Our target is a DUF3158 domain-containing protein from Pasteurellaceae.

Here is the target sequence: MESELILDNMYRDLAIHTPLNIVFKQFFSELKSVDECEQLQLSLYQVREHLIQQHQAIVDKLKSHDVTKALGFRLIQDKASSSGGHFLRWRTTLGLKKQPKGGLIWKALIDDSNISIAAKKRVTQMEKERLVLNMQMSVLNSMLKQLSEVIEKQIDIEQEYNRQTVN

And here is our starting nanobody, numbered straight along the chain: EVQLLESGGGEVQPGGSLRLSCAASGFTFSLYLMHWYRQAPGKQREWVSTISSKGGTAYASSVKGRFTISRDNAKNTLYLQMSSLRAEDTAVYYCAKTGRLEGTPVYGMYWGQGTLVTVKP

Folding the sequences together gives this model.
């Protein structure tokens, strides 16, 4: 089954331009120093930012997509997260019938008896792919947040040790 | 106590440049990661850039190639050199550090009071 949102060679491209294939192994390794943790964090930023650009390309590709254009819906890249991650969300292109964000927009489309079975099948596949893309962003955000806290705690421990042993 | 004081904001024409500074005190600056965030009117705060204690850097895709984060550990100062500024860069810019919140075992973000950057349309 061809993808509706996921770009051709998207994950191969991510692996070529970022340390994608090694960051998970590094995350579950003996991180013995603050320097090692900091290097991993910078690598994870590289992965997340490239994925953000790929999500932007997905949104741009879909601006002329016949199904979403005909049905009055579009995909946006929402920057509402303070963690720096961006998420793909559905929005209406018209203001007449606003719906809650999230998965409920696709359900309203599938429930509409005036929409063809072929269009419903494509919207369903798009929604399945959107969920996976957002999960991947959420995992990267969580890894970055947890790592940042560990790094700062390790620095605080070293500072306290040095202060006690110098005095 | 951790103190972060930003400066260098102002009005600039599109395509222009500004250099932001953040004076840090109350901790050993040279040992810690430092961050820049920004908050546009009516929007949530967003990450801009991070610099590690040894000078490794990372940037949000929206600013990469236009902004440069740097630090001067002898002066306890963090910098953000902004160039090729666009209207969407209009925001209050915050210097930030993760640290233990005073009087708690909880780690969170320390923020400066911010400096406003306005890119005129």
């Amino acid at each position: 089954m061809e993808s509706e949102l996921i770009l051709d060679n998207m994950y191969r491209d991510l692996a070529i331009h970022t340390p994608l294939n090694i960051v998970f192994k590094q995350f579950f390794s003996e991180l013995k120093s603050v320097d090692e943790c900091e290097q991993l964090q910078l690598s994870l930023y590289q992965v997340r930012e490239h994925l953000i650009q790929q999500h932007q390309a997905i949104v741009d590709k879909l601006k002329s997509h016949d199904v979403t254009k005909a049905l009055g819906f579009r995909l946006i890249q929402d920057k509402a997260s303070s963690s720096g991650g961006h998420f793909l969300r559905w929005r209406t292109t018209l203001g007449l019938k606003k719906q809650p964000k999230g998965g409920l927009i696709w359900k309203a489309l599938i429930d509409d008896s005036n929409i063809s079975i072929a269009a419903k099948k494509r919207v369903t596949q798009m929604e399945k792919e959107r969920l996976v893309l957002n999960m991947q962003m959420s995992v990267l955000n969580s890894m970055l947040k947890q790592l940042s806290e560990v790094i700062e705690k390790q620095i605080d421990i070293e500072q306290e040790y040095n202060r006690q042993t110098v005095n | 106590e951790v103190q972060l004081l930003e400066s260098g904001g102002g009005e600039v024409q599109p395509g222009g440049s500004l250099r932001l500074s953040c004076a840090a005190s109350g901790f050993t600056f040279s040992l810690y990661l430092m961050h820049w965030y920004r908050q546009a009117p009516g929007k949530q705060r967003e990450w801009v850039s991070t610099i590690s204690s040894k000078g490794g850097t990372a940037y949000a895709s929206s600013v990469k190639g236009r902004f440069t984060i740097s630090r001067d550990n002898a002066k306890n100062t963090l910098y953000l050199q902004m160039s090729s500024l666009r209207a969407e860069d209009t925001a209050v810019y915050y210097c930030a550090k993760t640290g233990r919140l005073e009087g708690t075992p909880v780690y969170g973000m320390y923020w400066g009071q911010g400096t406003l950057v306005t890119v005129k349309p």

Every structure and binding effect we look at is computed, and none is measured.

## Trial 1: Position 53

We begin in the binder's CDR2 with serine 53 to threonine, which presumably leaves binding inferior to that of the starting design. Ser53 hydrogen-bonds to the target's Glu38. Threonine keeps a hydroxyl, yet the variant cannot be placed reliably, perhaps because the extra methyl fits poorly. We keep serine.

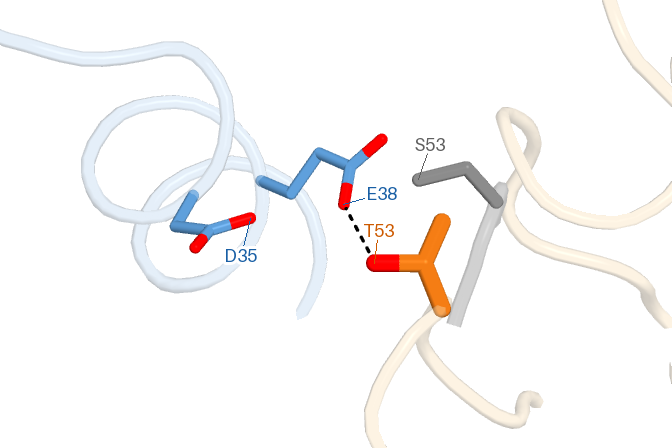
Serine 53 to threonine, with the old side chain gray, the new one orange, and target residues Asp35 and Glu38 blue. Throughout, dashed lines are the polar contacts of just the one model drawn; the text counts only contacts that most of the models share.

## Trial 2: Position 107

Next, tyrosine 107 to asparagine in CDR3: a probable wash for predicted binding. Tyrosine lies against the target's Glu152 and Lys153 and hydrogen-bonds to Asp156, while asparagine only grazes Ser83 and Gly84. The binder shifts, bringing its Trp47 against target Gln46 and its Leu101 against target Glu149, which may compensate. We stay with the starting design.

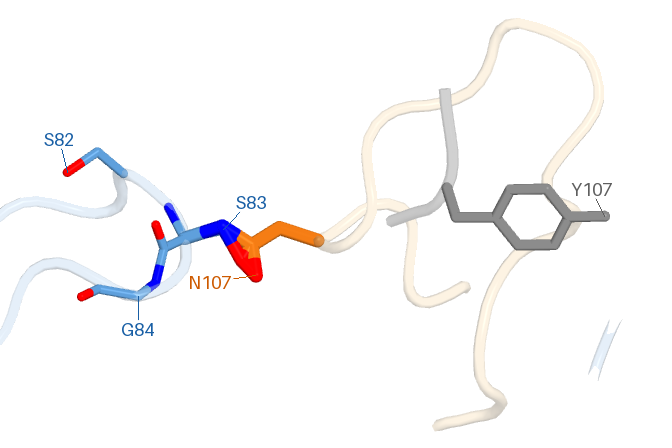
Tyrosine 107 to asparagine near target Ser82, Ser83 and Gly84, with the old binder overlaid on the new pose.

## Trial 3: Positions 33 and 52

Relative to the start, leucine 33 to threonine with serine 52 to arginine makes a far poorer predicted binder. Both original side chains touch the target's Glu38, and Leu33 also reaches its Ile151. You might expect arginine to suit a glutamate, but no dependable pose emerges. We cannot separate the two replacements, and we keep neither.

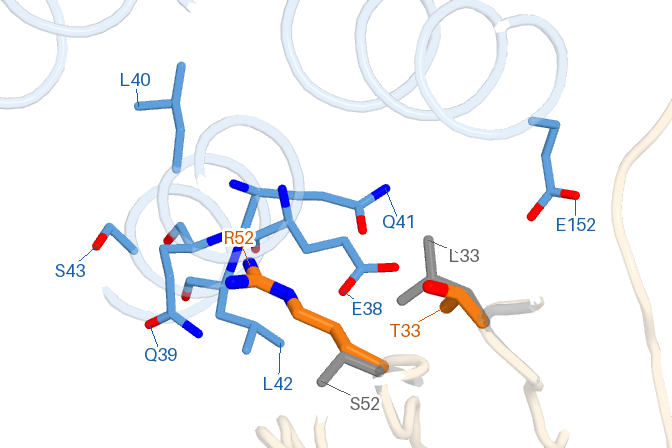
Leucine 33 to threonine and serine 52 to arginine, overlaid on the earlier pose near target Glu38, Leu42 and Glu152.

## Trial 4: Positions 33 and 52 again

With leucine 33 to alanine and serine 52 to threonine, predicted binding moves upward. Alanine only brushes target Glu38, and the binder's Lys54 no longer rests on target Asp35. Threonine, though, holds the Glu38 contact and adds target Leu42, a plausible partner for its methyl group. Either replacement could be responsible, and together they give us the best design so far.

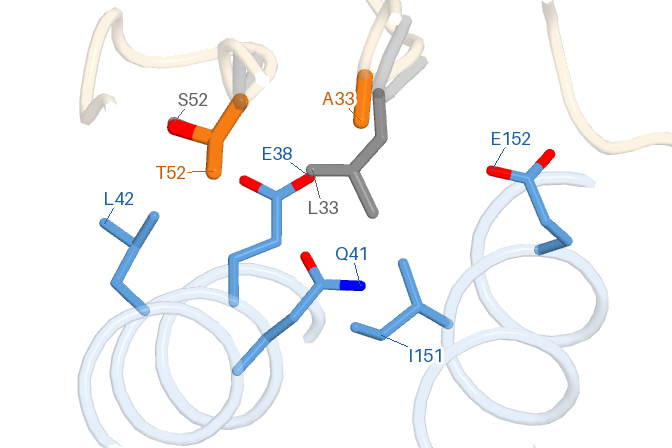
Leucine 33 to alanine and serine 52 to threonine, with target Glu38, Leu42 and Ile151.

## Trial 5: Positions 52 and 100

Threonine 52 to asparagine, together with arginine 100 to histidine, is expected to make binding far inferior to that of the best design so far. Thr52 sits against target Glu38 and Leu42, and Arg100 skims target Asp156. The variant has no trustworthy placement. Losing a methyl beside leucine, or a positive charge near aspartate, might be why. We drop both replacements.

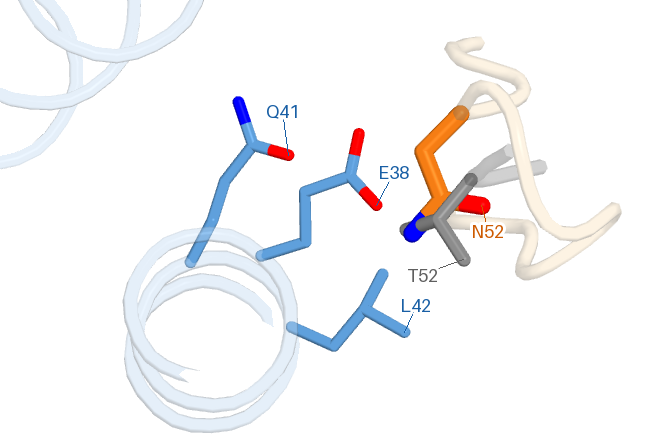
Threonine 52 to asparagine, with target Glu38, Gln41 and Leu42.

## Trial 6: Position 58

Now alanine 58 to valine in CDR2: a probable impairment of modelled binding. Alanine rests on the target's Tyr45, and valine touches both Tyr45 and Leu42. The contacts don't explain the decline, but notice that touching more of the target need not help. Alanine stays.

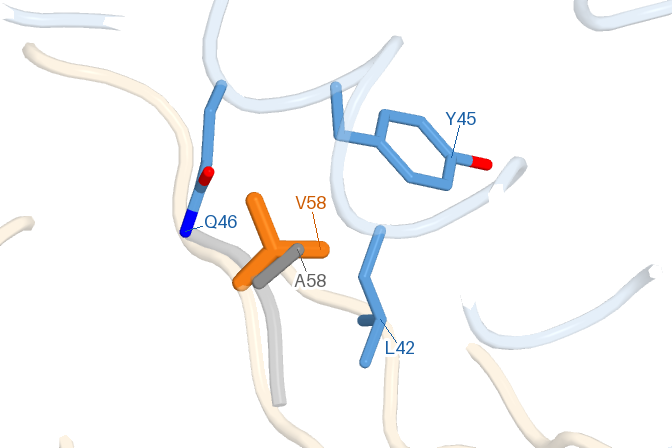
Alanine 58 to valine, with target Leu42, Tyr45 and Gln46.

## Trial 7: Position 107 in a different background

Made on the best design so far, tyrosine 107 to asparagine gives a far poorer predicted binder. The ring lies along target Glu152, Lys153 and Asp156, hydrogen-bonding to the last, and without it no convincing pose appears. Remember that this replacement is roughly neutral in the starting design. Perhaps Ala33 and Thr52 disfavor the shifted arrangement we see there. We keep tyrosine.

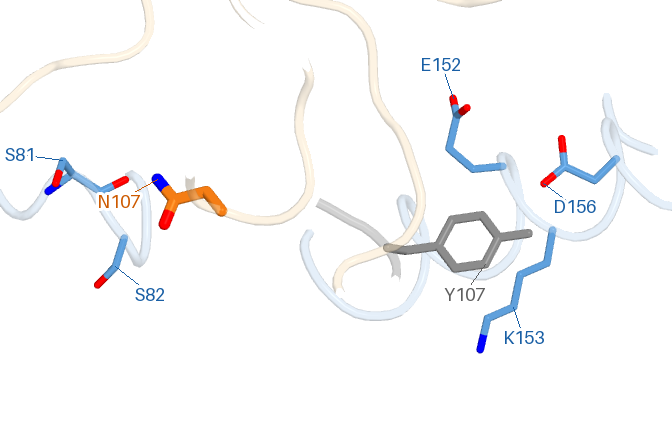
Tyrosine 107 to asparagine, overlaid on the earlier pose beside target Glu152, Lys153 and Asp156.

## Trial 8: Position 56

For glycine 56 to isoleucine in CDR2, the predicted direction is downward. Glycine hardly meets target Leu42, while isoleucine leans on target Gln39, and the binder moves. Its His35 gains target Tyr45, and its Gln44 hydrogen-bonds to target His86 and the Gln77 backbone. But its Tyr32 loses hydrogen bonds to target Asp156 and Gln159, and its Thr50 leaves Tyr45. The added bulk seems to force a poor trade, so glycine remains.

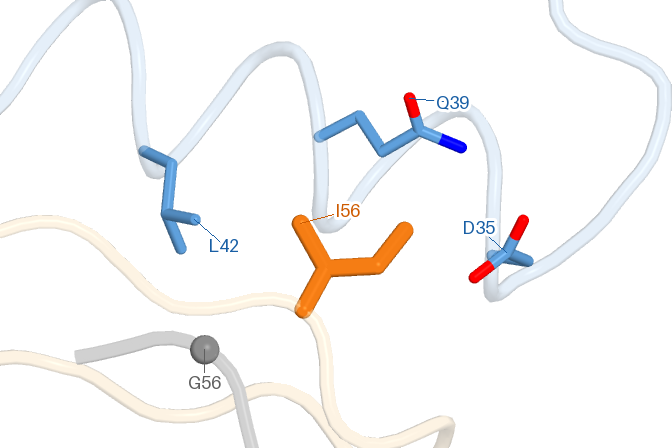
Glycine 56 to isoleucine, with target Asp35, Gln39 and Leu42.

## Trial 9: Leucine at 107

Tyrosine 107 to leucine presumably makes modelled binding inferior to that of the best design so far. Leucine settles against target Ser148, Glu149 and Glu152, but has no hydroxyl for Asp156. As the pose shifts, the binder's Lys54 meets target Asp35, its Ala58 swaps target Tyr45 for Leu42, and its Tyr32 again loses those hydrogen bonds. Hydrophobic bulk alone appears insufficient, and we set leucine aside.

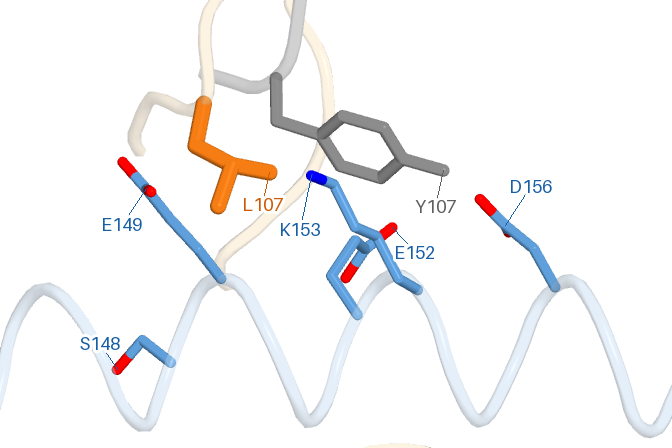
Tyrosine 107 to leucine, with target Ser148, Glu149, Glu152 and Asp156.

## Trial 10: Positions 52 and 57

Threonine 52 to arginine with threonine 57 to serine: a large predicted impairment. Thr52 nestles against target Glu38 and Leu42, while Thr57 only just reaches Leu42. The variant's placement is uncertain. Both trials with Arg52 fare badly, suggesting it is too long for this site, although neither tests it alone. Both threonines stay.

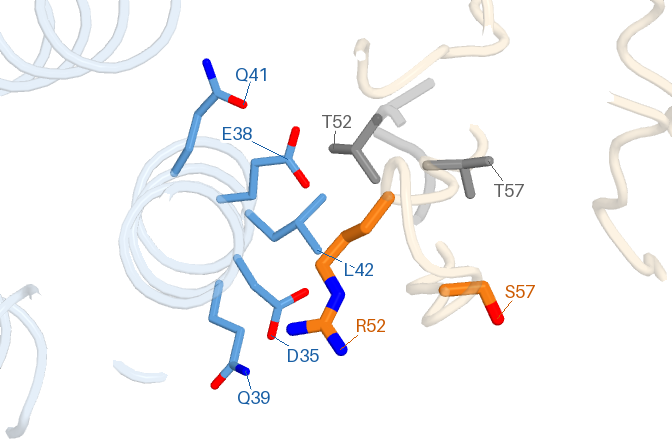
Threonine 52 to arginine and threonine 57 to serine, with target Glu38, Gln41 and Leu42.

## Trial 11: Histidine at 52

Compared with the best design so far, threonine 52 to histidine makes a better predicted binder. Histidine keeps the contacts with target Glu38 and Leu42 and adds a hydrogen bond to Gln41. Elsewhere, the binder's Lys54 regains target Asp35, its Thr50 slips from target Tyr45, and its Ser53 loses the bond to Glu38. A compact ring that both packs and hydrogen-bonds seems worth those losses. We carry histidine forward.

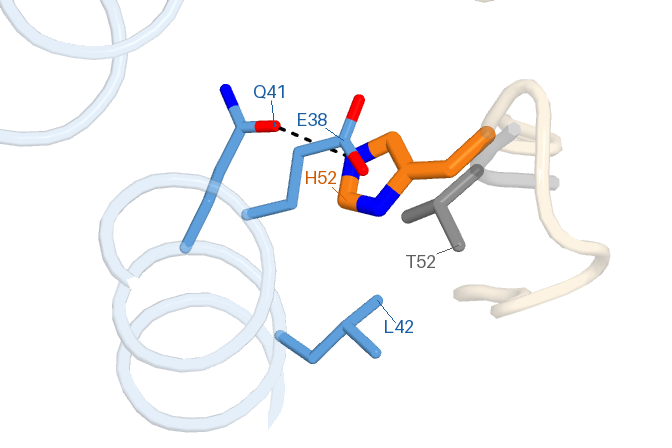
Threonine 52 to histidine, with target Glu38, Gln41 and Leu42.

## Trial 12: Positions 31 and 107

Take leucine 31 to valine with tyrosine 107 to glycine, and predicted binding heads downward. In CDR1, valine preserves leucine's contact with target Gln159. Glycine holds none of tyrosine's contacts. The binder's Tyr32 also loses its contact with target Glu152 and its bond to Gln159, and its Lys97 loses a salt bridge to Glu152. The missing ring is the likelier cause, though it isn't isolated. We keep neither replacement.

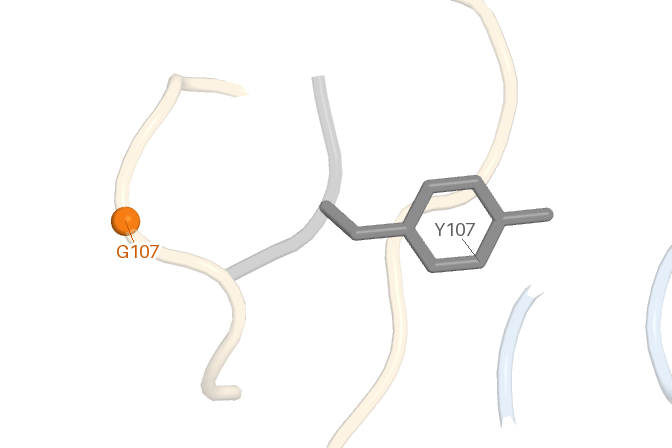
Tyrosine 107 to glycine, with the old binder overlaid on the new pose and no target residue near enough to draw.

## Trial 13: Positions 57 and 98

Threonine 57 to valine with threonine 98 to valine is expected to make binding superior to that of the best design so far. Each swaps a hydroxyl for a methyl. Position 57 still grazes target Leu42, and position 98, in CDR3, still lies against target Glu152, so the contacts offer no explanation. Perhaps valine is easier to shield from water. We adopt the pair.

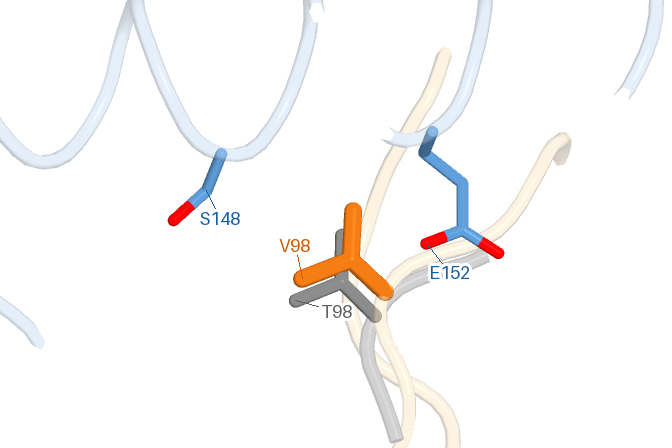
Threonine 98 to valine, with target Ser148 and Glu152.

## Trial 14: Position 50

Now threonine 50 to methionine in CDR2: a probable improvement in computed binding. Threonine by now scarcely reaches the target's Tyr45, whereas the longer, flexible methionine lies against it. Sulfur often pairs well with aromatic rings, which may outweigh a hydrogen bond lost between binder Ser61 and target Glu49. Methionine joins the best design so far.

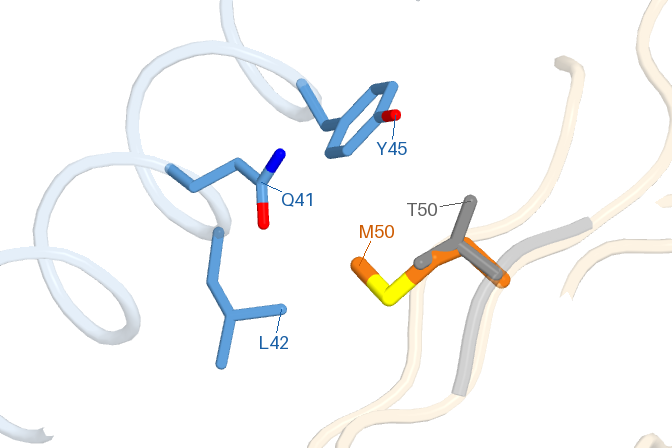
Threonine 50 to methionine, with target Gln41, Leu42 and Tyr45.

## Trial 15: Methionine at 52

Relative to the best design so far, histidine 52 to methionine makes a far poorer predicted binder. Methionine still touches target Glu38 and Leu42, but the hydrogen bond to Gln41 is gone. That suggests the bond, or the ring that positions it, matters a great deal. We keep histidine.

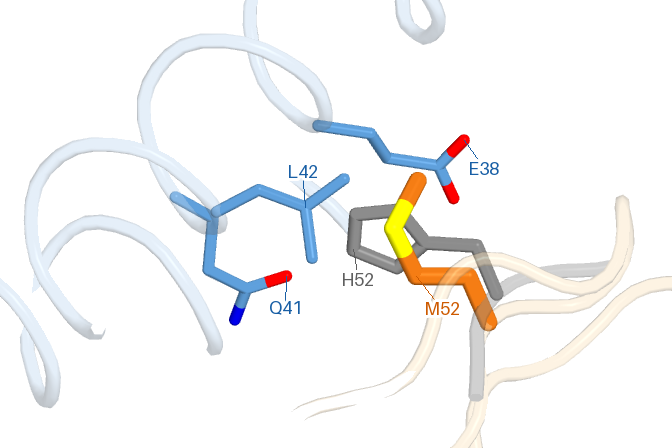
Histidine 52 to methionine, with target Glu38, Gln41 and Leu42.

## What this target wants

The best design overall carries Ala33, Met50, His52, Val57 and Val98. It is predicted to bind far better than the start, with a confidently modelled interface.

Here is its sequence: EVQLLESGGGEVQPGGSLRLSCAASGFTFSLYAMHWYRQAPGKQREWVSMIHSKGGVAYASSVKGRFTISRDNAKNTLYLQMSSLRAEDTAVYYCAKVGRLEGTPVYGMYWGQGTLVTVKP

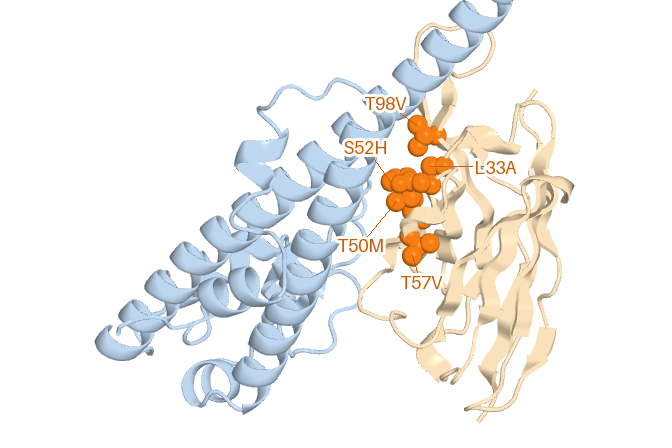
The final complex, with the target pale blue, the binder pale orange, and side chains that differ from the start as orange spheres.

So what do the predictions favor? Along the target's helical stretch from Glu38 to Gln53, they favor histidine at binder position 52, touching Glu38 and Leu42 while hydrogen-bonding to Gln41. Around target Tyr45 they favor nonpolar partners: the binder's Trp47, Met50 and a small Ala58.

Along the target's helical stretch from Glu149 to Gln159, they favor the binder's Tyr107, with a ring for packing and a hydroxyl for Asp156. The binder's Tyr32 and Thr28 add hydrogen bonds there and its Lys97 a salt bridge, though we never vary those. Valines at 57 and 98 are favored as a pair, and Ala33 is never tested alone.

The predictions steer us away from enlarging binder Ser53, Gly56 or Ala58 with branched side chains, and from giving up Tyr107. At position 52 they disfavor methionine and, less certainly, arginine and asparagine.